Mutating a nanobody against ribosomal protein uL23

The target is large ribosomal subunit protein uL23 from the Microgenomates group: MKLSDVIIKPLITEKATGKAQIEVYTFVIHNQAGKAQIKTVLESIYKVKVKSVNITNRHGKTRRVGKYRLVKTLPNKKIAYVTLKSGQIDIFPKA

The binder starts as this nanobody: QVQLQESGGGLVQAGGSLRLSCAASGRTDDIYVTGWYRQAPGKERELVATIYASDKTDYADSVRGRFTIARDNAKNTVYLQMNSLNPEDTAVYYCNAQTVDRRTFDSEEYWGQGTQVTVSS

Predicted complex (target, then binder):
């Protein structure tokens, strides 16, 4: 199982940093990723125990690209909100 | 960079056992998953067993109950214990490891050279 088939990157925004203060961590995930896969990967990478994973779908944004106003639809992405049973994911800023 | 060195292959009679070893060197702290794959002549390479850094394991249905994957952290070595071998287990066995940077999620995949396992009837 390749990592990029499950989790793409942590999502580090002002809102996500606030959620990290209450032990909820935010990740951009692959469209086909499942909750069990996300749990397995995060527990392996960060040595934590995952309590729950909540997945939210987001529609892709449309962008203009190139000088001829070519419209390109960005891929849809999913967001996972991960609550830990134990441990911390320390790549999220605290302050 | 990770280097993988496999050993333990060979010829064995049906019903017998072998233990394969995959020794990892280099930046092994970044390994989040190690797996064994096999490829028989004329077939596609298939996943046999996986062990995650969390110690979670997973097995292909064809080997479940007969093969066991385990890790010795002191030696940076992953083992595949193969019991109750049959001729259909004959293949080249490859060790695979995947690394991840926990901050950037940059990942790399590494393969060993392969070791031949031949099961005679």
């Amino acid at each position: 199982m390749k990592l990029s088939d499950v989790i793409i990157k942590p999502l580090i925004t002002e809102k996500a940093t606030g959620k990290a203060q209450i032990e909820v961590y935010t990740f951009v995930i692959h469209n086909q990723a499942g909750k069990a896969q996300i749990k397995t990967v995060l527990e392996s990478i960060y040595k934590v125990k995952v309590k729950s994973v909540n997945i939210t779908n987001r529609h892709g944004k449309t962008r203009r690209v190139g000088k001829y106003r070519l419209v390109k639809t960005l891929p849809n992405k999913k967001i996972a909100y991960v609550t830990l049973k134990s441990g911390q994911i320390d790549i999220f800023p605290k302050a | 960079q990770v280097q993988l060195q496999e050993s333990g292959g060979g010829l064995v009679q049906a019903g017998g056992s072998l233990r394969l070893s995959c020794a990892a060197s280099g930046r092994t702290d970044d390994i989040y998953v190690t797996g064994w794959y096999r490829q028989a002549p004329g077939k596609e390479r298939e996943l046999v067993a996986t062990i995650y850094a969390s110690d979670k394991t997973d097995y292909a249905d064809s080997v479940r109950g007969r093969f066991t994957i385990a890790r010795d952290n002191a030696k940076n070595t992953v083992y595949l214990q193969m019991n109750s071998l049959n001729p259909e287990d004959t293949a080249v066995y490859y060790c695979n490891a995947q690394t991840v940077d926990r901050r950037t999620f940059d990942s790399e995949e590494y393969w060993g050279q392969g070791t031949q396992v031949t099961v005679s009837s």

The site on the target combines nonpolar residues, including Met1, Leu3, Ile7, Pro10, Phe27, Ile45 and Ile91, with polar groups on Thr40, Ser44, Tyr46 and Asp90. The nanobody meets it with its three binding loops, CDR1, CDR2 and CDR3. Residues are numbered sequentially along each chain, not by an antibody scheme.

All structures and changes in binding here are computed predictions, not experimental observations. Each design is made from the best one so far, called the baseline, and compared with it.

What happens when V100I and F105N are made together in CDR3? The binder's Val100 rests on target Leu3 and Ile45, while its Phe105 lies against Leu3, Ile7, Lys9, Pro10, Phe27, Ile45 and Tyr46. Predicted affinity falls steeply, and the model cannot place the nanobody reliably. A small polar asparagine is probably a poor match for this mostly nonpolar patch, though the extra bulk at 100 may contribute too.

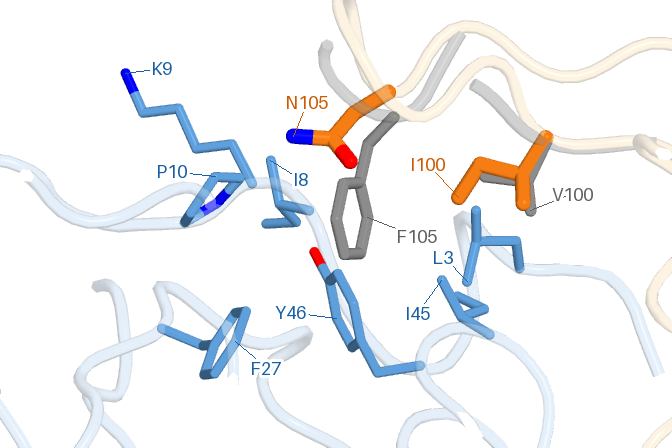
F105N and V100I are overlaid on the baseline pose near target Leu3, Pro10, Phe27 and Ile45, with old side chains gray, new ones orange and target residues blue. Throughout, dashed lines are the polar contacts of just the one model drawn; only those that persist from model to model count as bonds in the text.

How does V100Y fare alone, replacing the valine beside target Leu3 and Ile45? The design is a far poorer predicted binder, with no dependable bound structure. The likely reason is that a space suited to valine cannot hold a tyrosine ring.

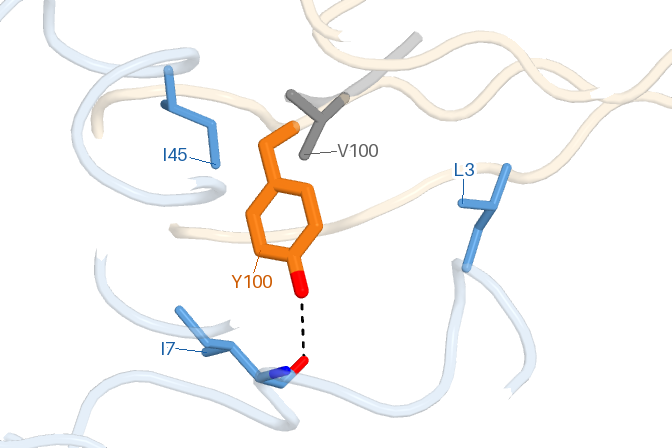
V100Y is shown with target Leu3, Ile7 and Ile45.

What does S107W do to a CDR3 position that only grazes target Leu3? The mutation is predicted to be harmful. The placement of the nanobody becomes uncertain, so no new contacts can be read, but tryptophan may crowd the edge of the interface or alter the loop's shape.

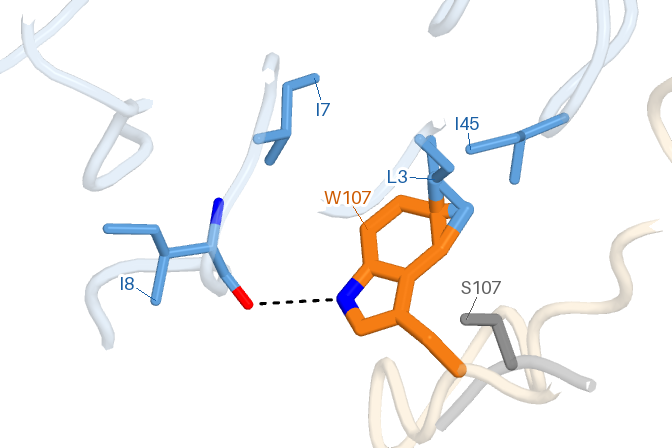
S107W is shown with target Leu3, Ile7, Ile8 and Ile45.

In CDR1, Tyr32 hydrogen-bonds to the backbone of target Leu3 and leans on Leu3, Ser44 and Ile45, so what follows from Y32Q? Predicted affinity rises, and this design becomes the baseline. Gln32 hydrogen-bonds to target Ser44 through both backbone and side chain, and still touches Ile45. Nearby, binder Val33 reaches target Leu3, and binder Gln98 bonds to that leucine's backbone. Binder Ala53 trades packing against target Ser44 for a backbone hydrogen bond, while binder Ser54 loses its bond to that serine and its contact with target Glu43. The slimmer, flexible glutamine plausibly lets the loops settle into a better fit.

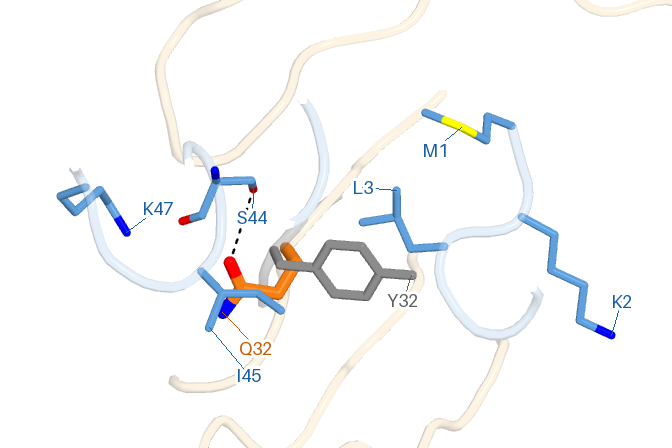
Y32Q is shown with target Met1, Leu3, Ser44 and Ile45.

What is the effect of K56Y in CDR2, where the lysine now scarcely reaches target Thr40? By the model, the design is much less likely to bind. Tyr56 does rest against that threonine, and binder Gln32 loses its backbone hydrogen bond to target Ser44. These modest changes do not explain so large a drop.

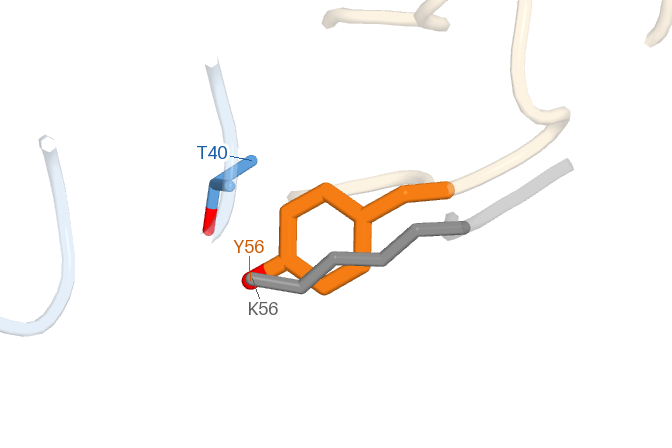
K56Y is shown beside target Thr40.

How does F105L turn out, given that the phenylalanine covers target Ile7, Lys9, Pro10, Phe27, Ile45 and Tyr46? It is predicted to be helpful and joins Y32Q in the baseline. Leu105 touches the same target residues, so the contacts alone do not account for the gain. Leucine keeps the nonpolar character and may follow the contours of the patch more comfortably than a flat ring.

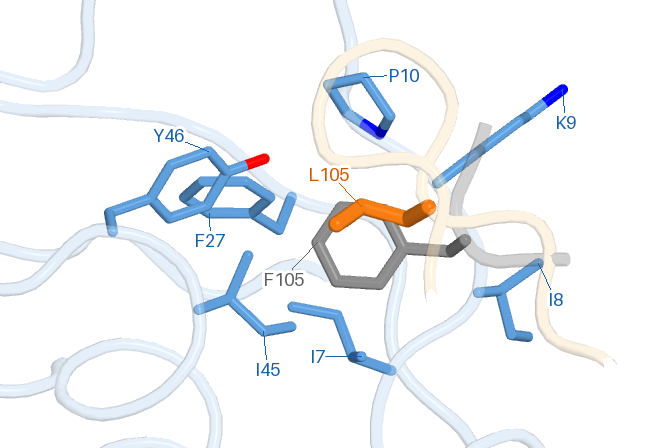
F105L is shown with target Ile7, Lys9, Pro10, Phe27, Ile45 and Tyr46.

What does K56Y do on this baseline, where the lysine both touches target Thr40 and hydrogen-bonds to it? Here it is predicted to be harmless, but it brings no clear gain and is not kept. Tyr56 retains the contact without the bond. Binder Gln32 again loses its backbone bond to target Ser44, while the backbone of binder Ser54 gains one, and framework Tyr37 bonds to the backbone of target Met1. Gains and losses may roughly cancel. The same mutation can evidently fare differently in closely related designs.

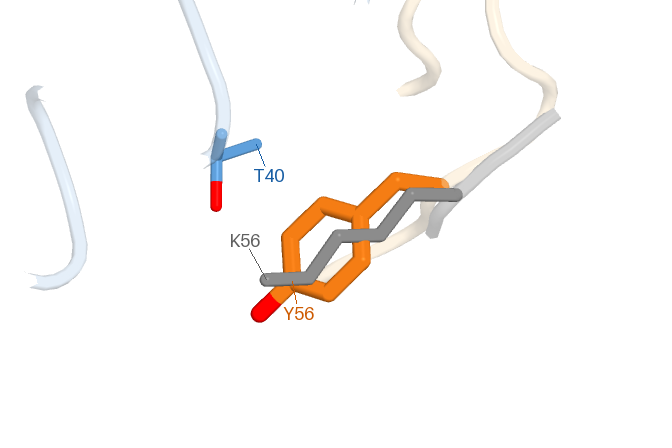
K56Y is shown next to target Thr40.

What comes of pairing R102S with L105M? Binder Arg102 forms a salt bridge with target Asp90, lies against Tyr46 and bonds to that tyrosine through its own backbone, while binder Leu105 occupies the patch around target Pro10 and Phe27. The pair is predicted to be very harmful, and no trustworthy complex emerges. Serine cannot make the salt bridge, and flexible methionine may fit less snugly than leucine, but their effects cannot be separated.

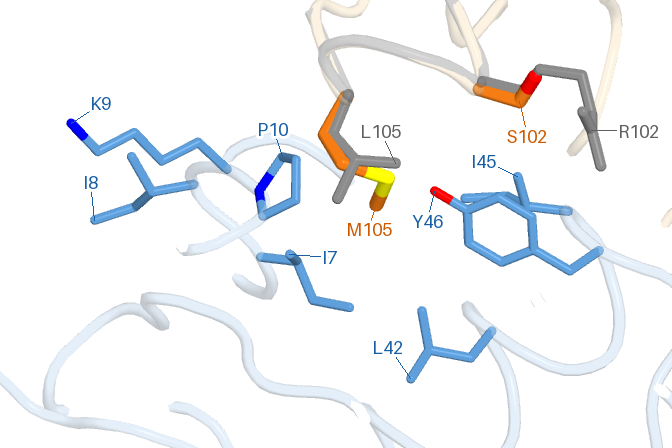
L105M and R102S are shown with target Ile7, Pro10, Ile45 and Tyr46.

What if CDR2 takes S54I and K56L, replacing the serine that touches target Ser44 and the lysine bonded to target Thr40? Predicted affinity falls sharply. Ile54 contacts target Glu43 and Ser44, and Leu56 stays against target Thr40 without a hydrogen bond. Covering these polar residues with hydrocarbon may deprive them of water while offering no substitute partner, though either mutation could be responsible.

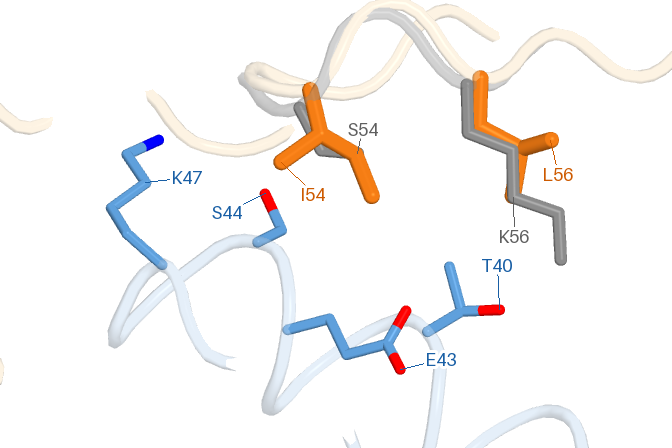
S54I and K56L are shown with target Thr40, Glu43, Ser44 and Lys47.

How does the design respond to V100W, with the valine now resting on target Ile45? It becomes a much poorer predicted binder, and the model settles on no clear arrangement. As with tyrosine, the ring is probably too large for the space between CDR3 and the target helix.

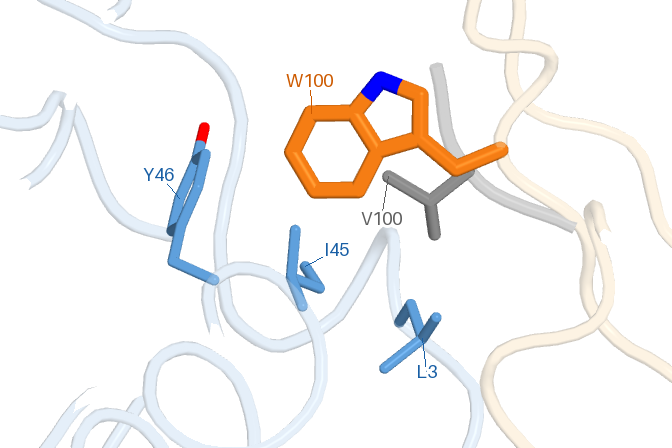
V100W is overlaid on the baseline pose near target Leu3, Ile45 and Tyr46.

What results from Y52Q with L105I? Tyr52 in CDR2 lies across target Met1, Thr40 and Ser44, and binder Leu105 sits in the patch around target Phe27. The model makes this design far less likely to bind and gives no reliable view of its contacts. Glutamine gives up a broad aromatic face, and isoleucine branches closer to the backbone than leucine, so either could spoil the packing.

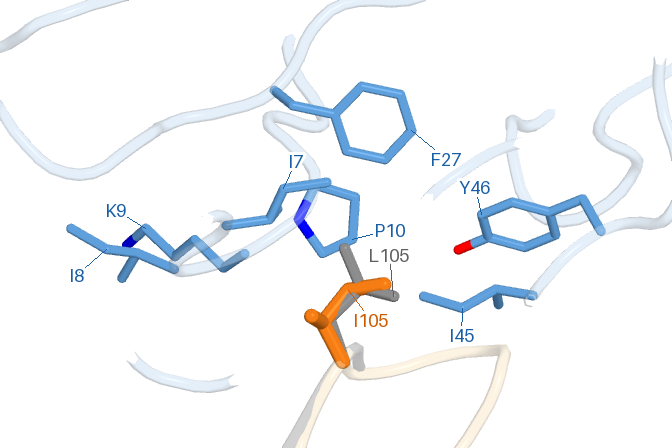
L105I is shown with target Ile7, Pro10, Phe27, Ile45 and Tyr46.

What about Y52D alone, at the same contact with target Met1, Thr40 and Ser44? It is predicted to be strongly harmful, leaving the bound position unresolved. This time the loss belongs to position 52. Aspartate probably covers too little surface and brings a charge that is costly to bury beside the methionine side chain.

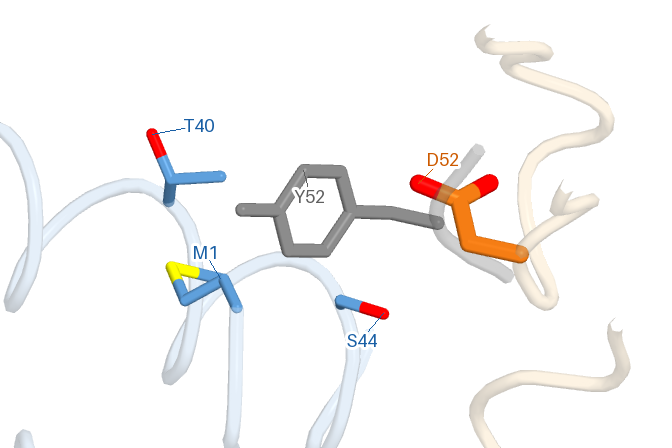
Y52D is shown with target Met1, Thr40 and Ser44.

How do K56Y and T104Y behave together, when the lysine bonds to target Thr40 and the CDR3 threonine only brushes target Ile8, Lys9 and Pro10? Predicted affinity falls a long way. Tyr56 touches target Thr40, and Tyr104 makes no more than the same glancing contacts. Binder Val100 gains target Leu3, but binder Arg103 loses target Ile91. Since K56Y alone is harmless on this baseline, T104Y is implicated, at least in this pairing, perhaps because its bulk shifts CDR3.

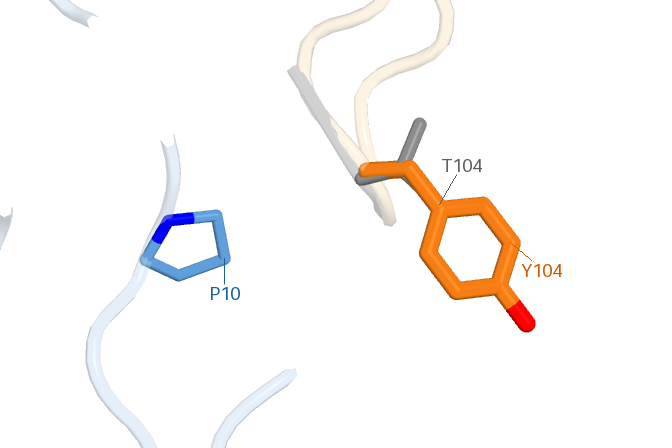
T104Y is shown beside target Pro10.

What do V33L and Y52F do, where the CDR1 valine touches target Leu3 and the tyrosine spans target Met1, Thr40 and Ser44? The design is a better predicted binder, and both mutations enter the baseline. Leu33 now reaches target Met1 as well as Leu3, and Phe52 adds target Val41 to the ring's contacts. A backbone hydrogen bond to target Ser44 passes from binder Gln32 to binder Ser54. A longer aliphatic chain and a ring without its hydroxyl plausibly suit this nonpolar corner, although neither can be credited alone.

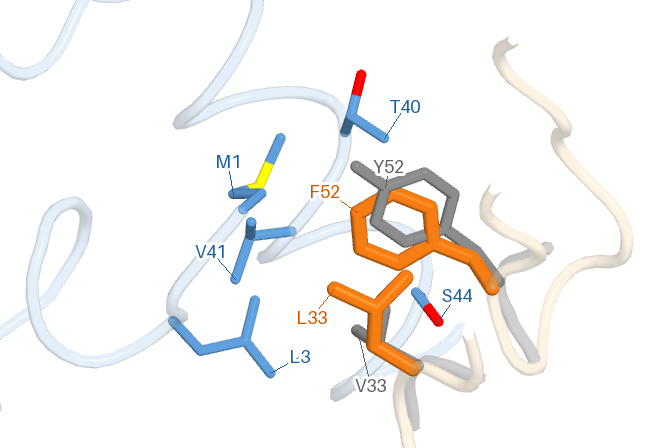
Y52F and V33L are shown with target Met1, Leu3, Thr40, Val41 and Ser44.

Where does F52Q with L105W lead, changing the ring on target Met1, Thr40, Val41 and Ser44 and the leucine by target Pro10 and Phe27? Binding is far less likely, by the model, and the complex is too uncertain to interpret. Glutamine may leave one surface poorly covered while tryptophan overfills the other, but the share of each is unknown.

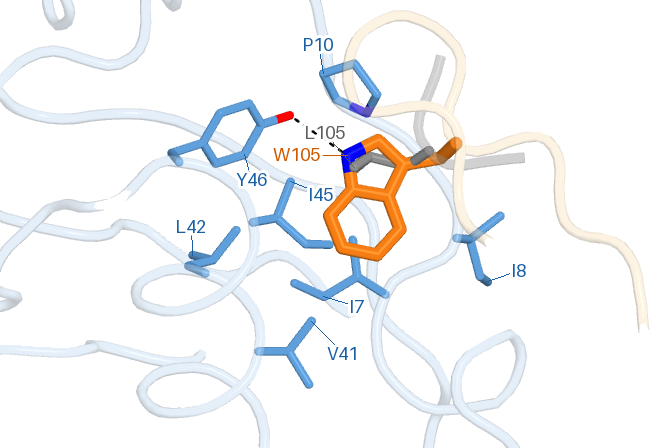
L105W is shown with target Ile7, Pro10, Val41, Ile45 and Tyr46.

What happens with F52M and R102I, which replace that same ring and the arginine engaging target Tyr46 and Asp90? The result is a far poorer predicted binder. Met52 keeps target Val41 and Ser44 but loses Met1 and Thr40. Ile102 keeps the backbone bond to target Tyr46, but its side chain lies on target Ile45 and the salt bridge is gone. Reduced coverage and the lost charge pair are both plausible causes.

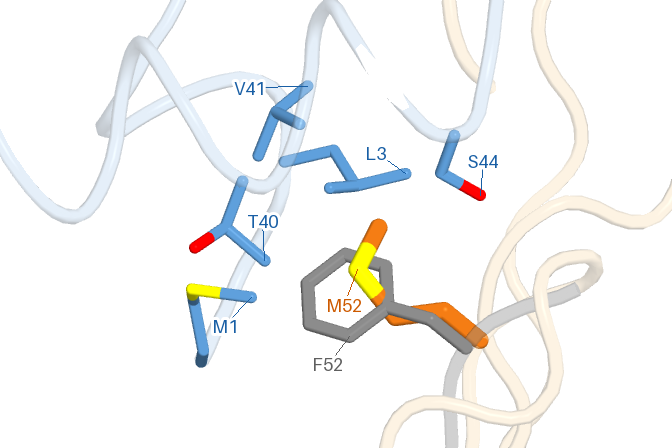
F52M is shown with target Met1, Leu3, Thr40, Val41 and Ser44.

The best design overall carries Y32Q, V33L, Y52F and F105L: QVQLQESGGGLVQAGGSLRLSCAASGRTDDIQLTGWYRQAPGKERELVATIFASDKTDYADSVRGRFTIARDNAKNTVYLQMNSLNPEDTAVYYCNAQTVDRRTLDSEEYWGQGTQVTVSS

It is a far better predicted binder than the starting nanobody, although confidence in its modelled interface is only moderate.

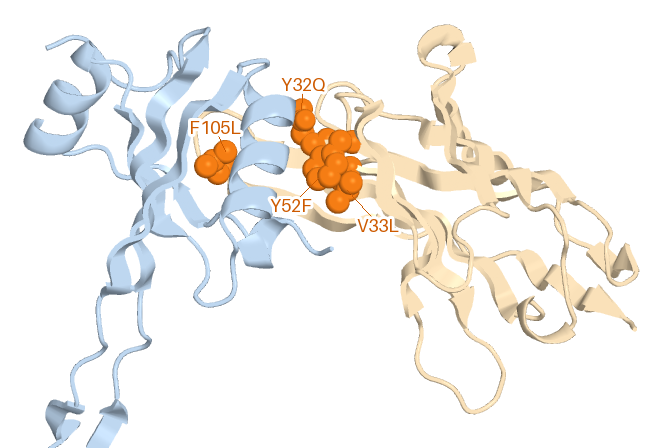
The whole final complex is shown with the target pale blue, the binder pale orange and the side chains that differ from the start as orange spheres.

What, then, does this target want from a binder? The predictions favor nonpolar side chains of well-matched size. Leucine at binder position 105 does better than phenylalanine in the patch formed by target Ile7, Lys9, Pro10, Phe27, Ile45 and Tyr46. A compact valine at 100 suits target Ile45. Phenylalanine at 52 and leucine at 33 together cover target Met1, Leu3 and Val41.

Around this packing, the predictions favor polar partners. Binder Gln32 and the backbone of Ser54 hydrogen-bond to target Ser44, and binder Lys56 bonds to target Thr40. Binder Arg102 pairs with target Asp90, while the neighboring Arg103 rests on target Ile91. Binder Tyr37 and Gln98 hold the backbone at the start of the target chain, though these two and Arg103 are untested by mutation.

The clearest things to avoid are large rings at 100, aspartate at 52 and tryptophan at 107. Tyrosine at 56 is neutral at best, and adding tyrosine at 104 to it is predicted to be very costly. With less certainty, because the mutations come in pairs, the predictions also disfavor making 54 and 56 both aliphatic, removing the arginine at 102, putting glutamine or methionine at 52, and using asparagine, methionine, isoleucine or tryptophan at 105.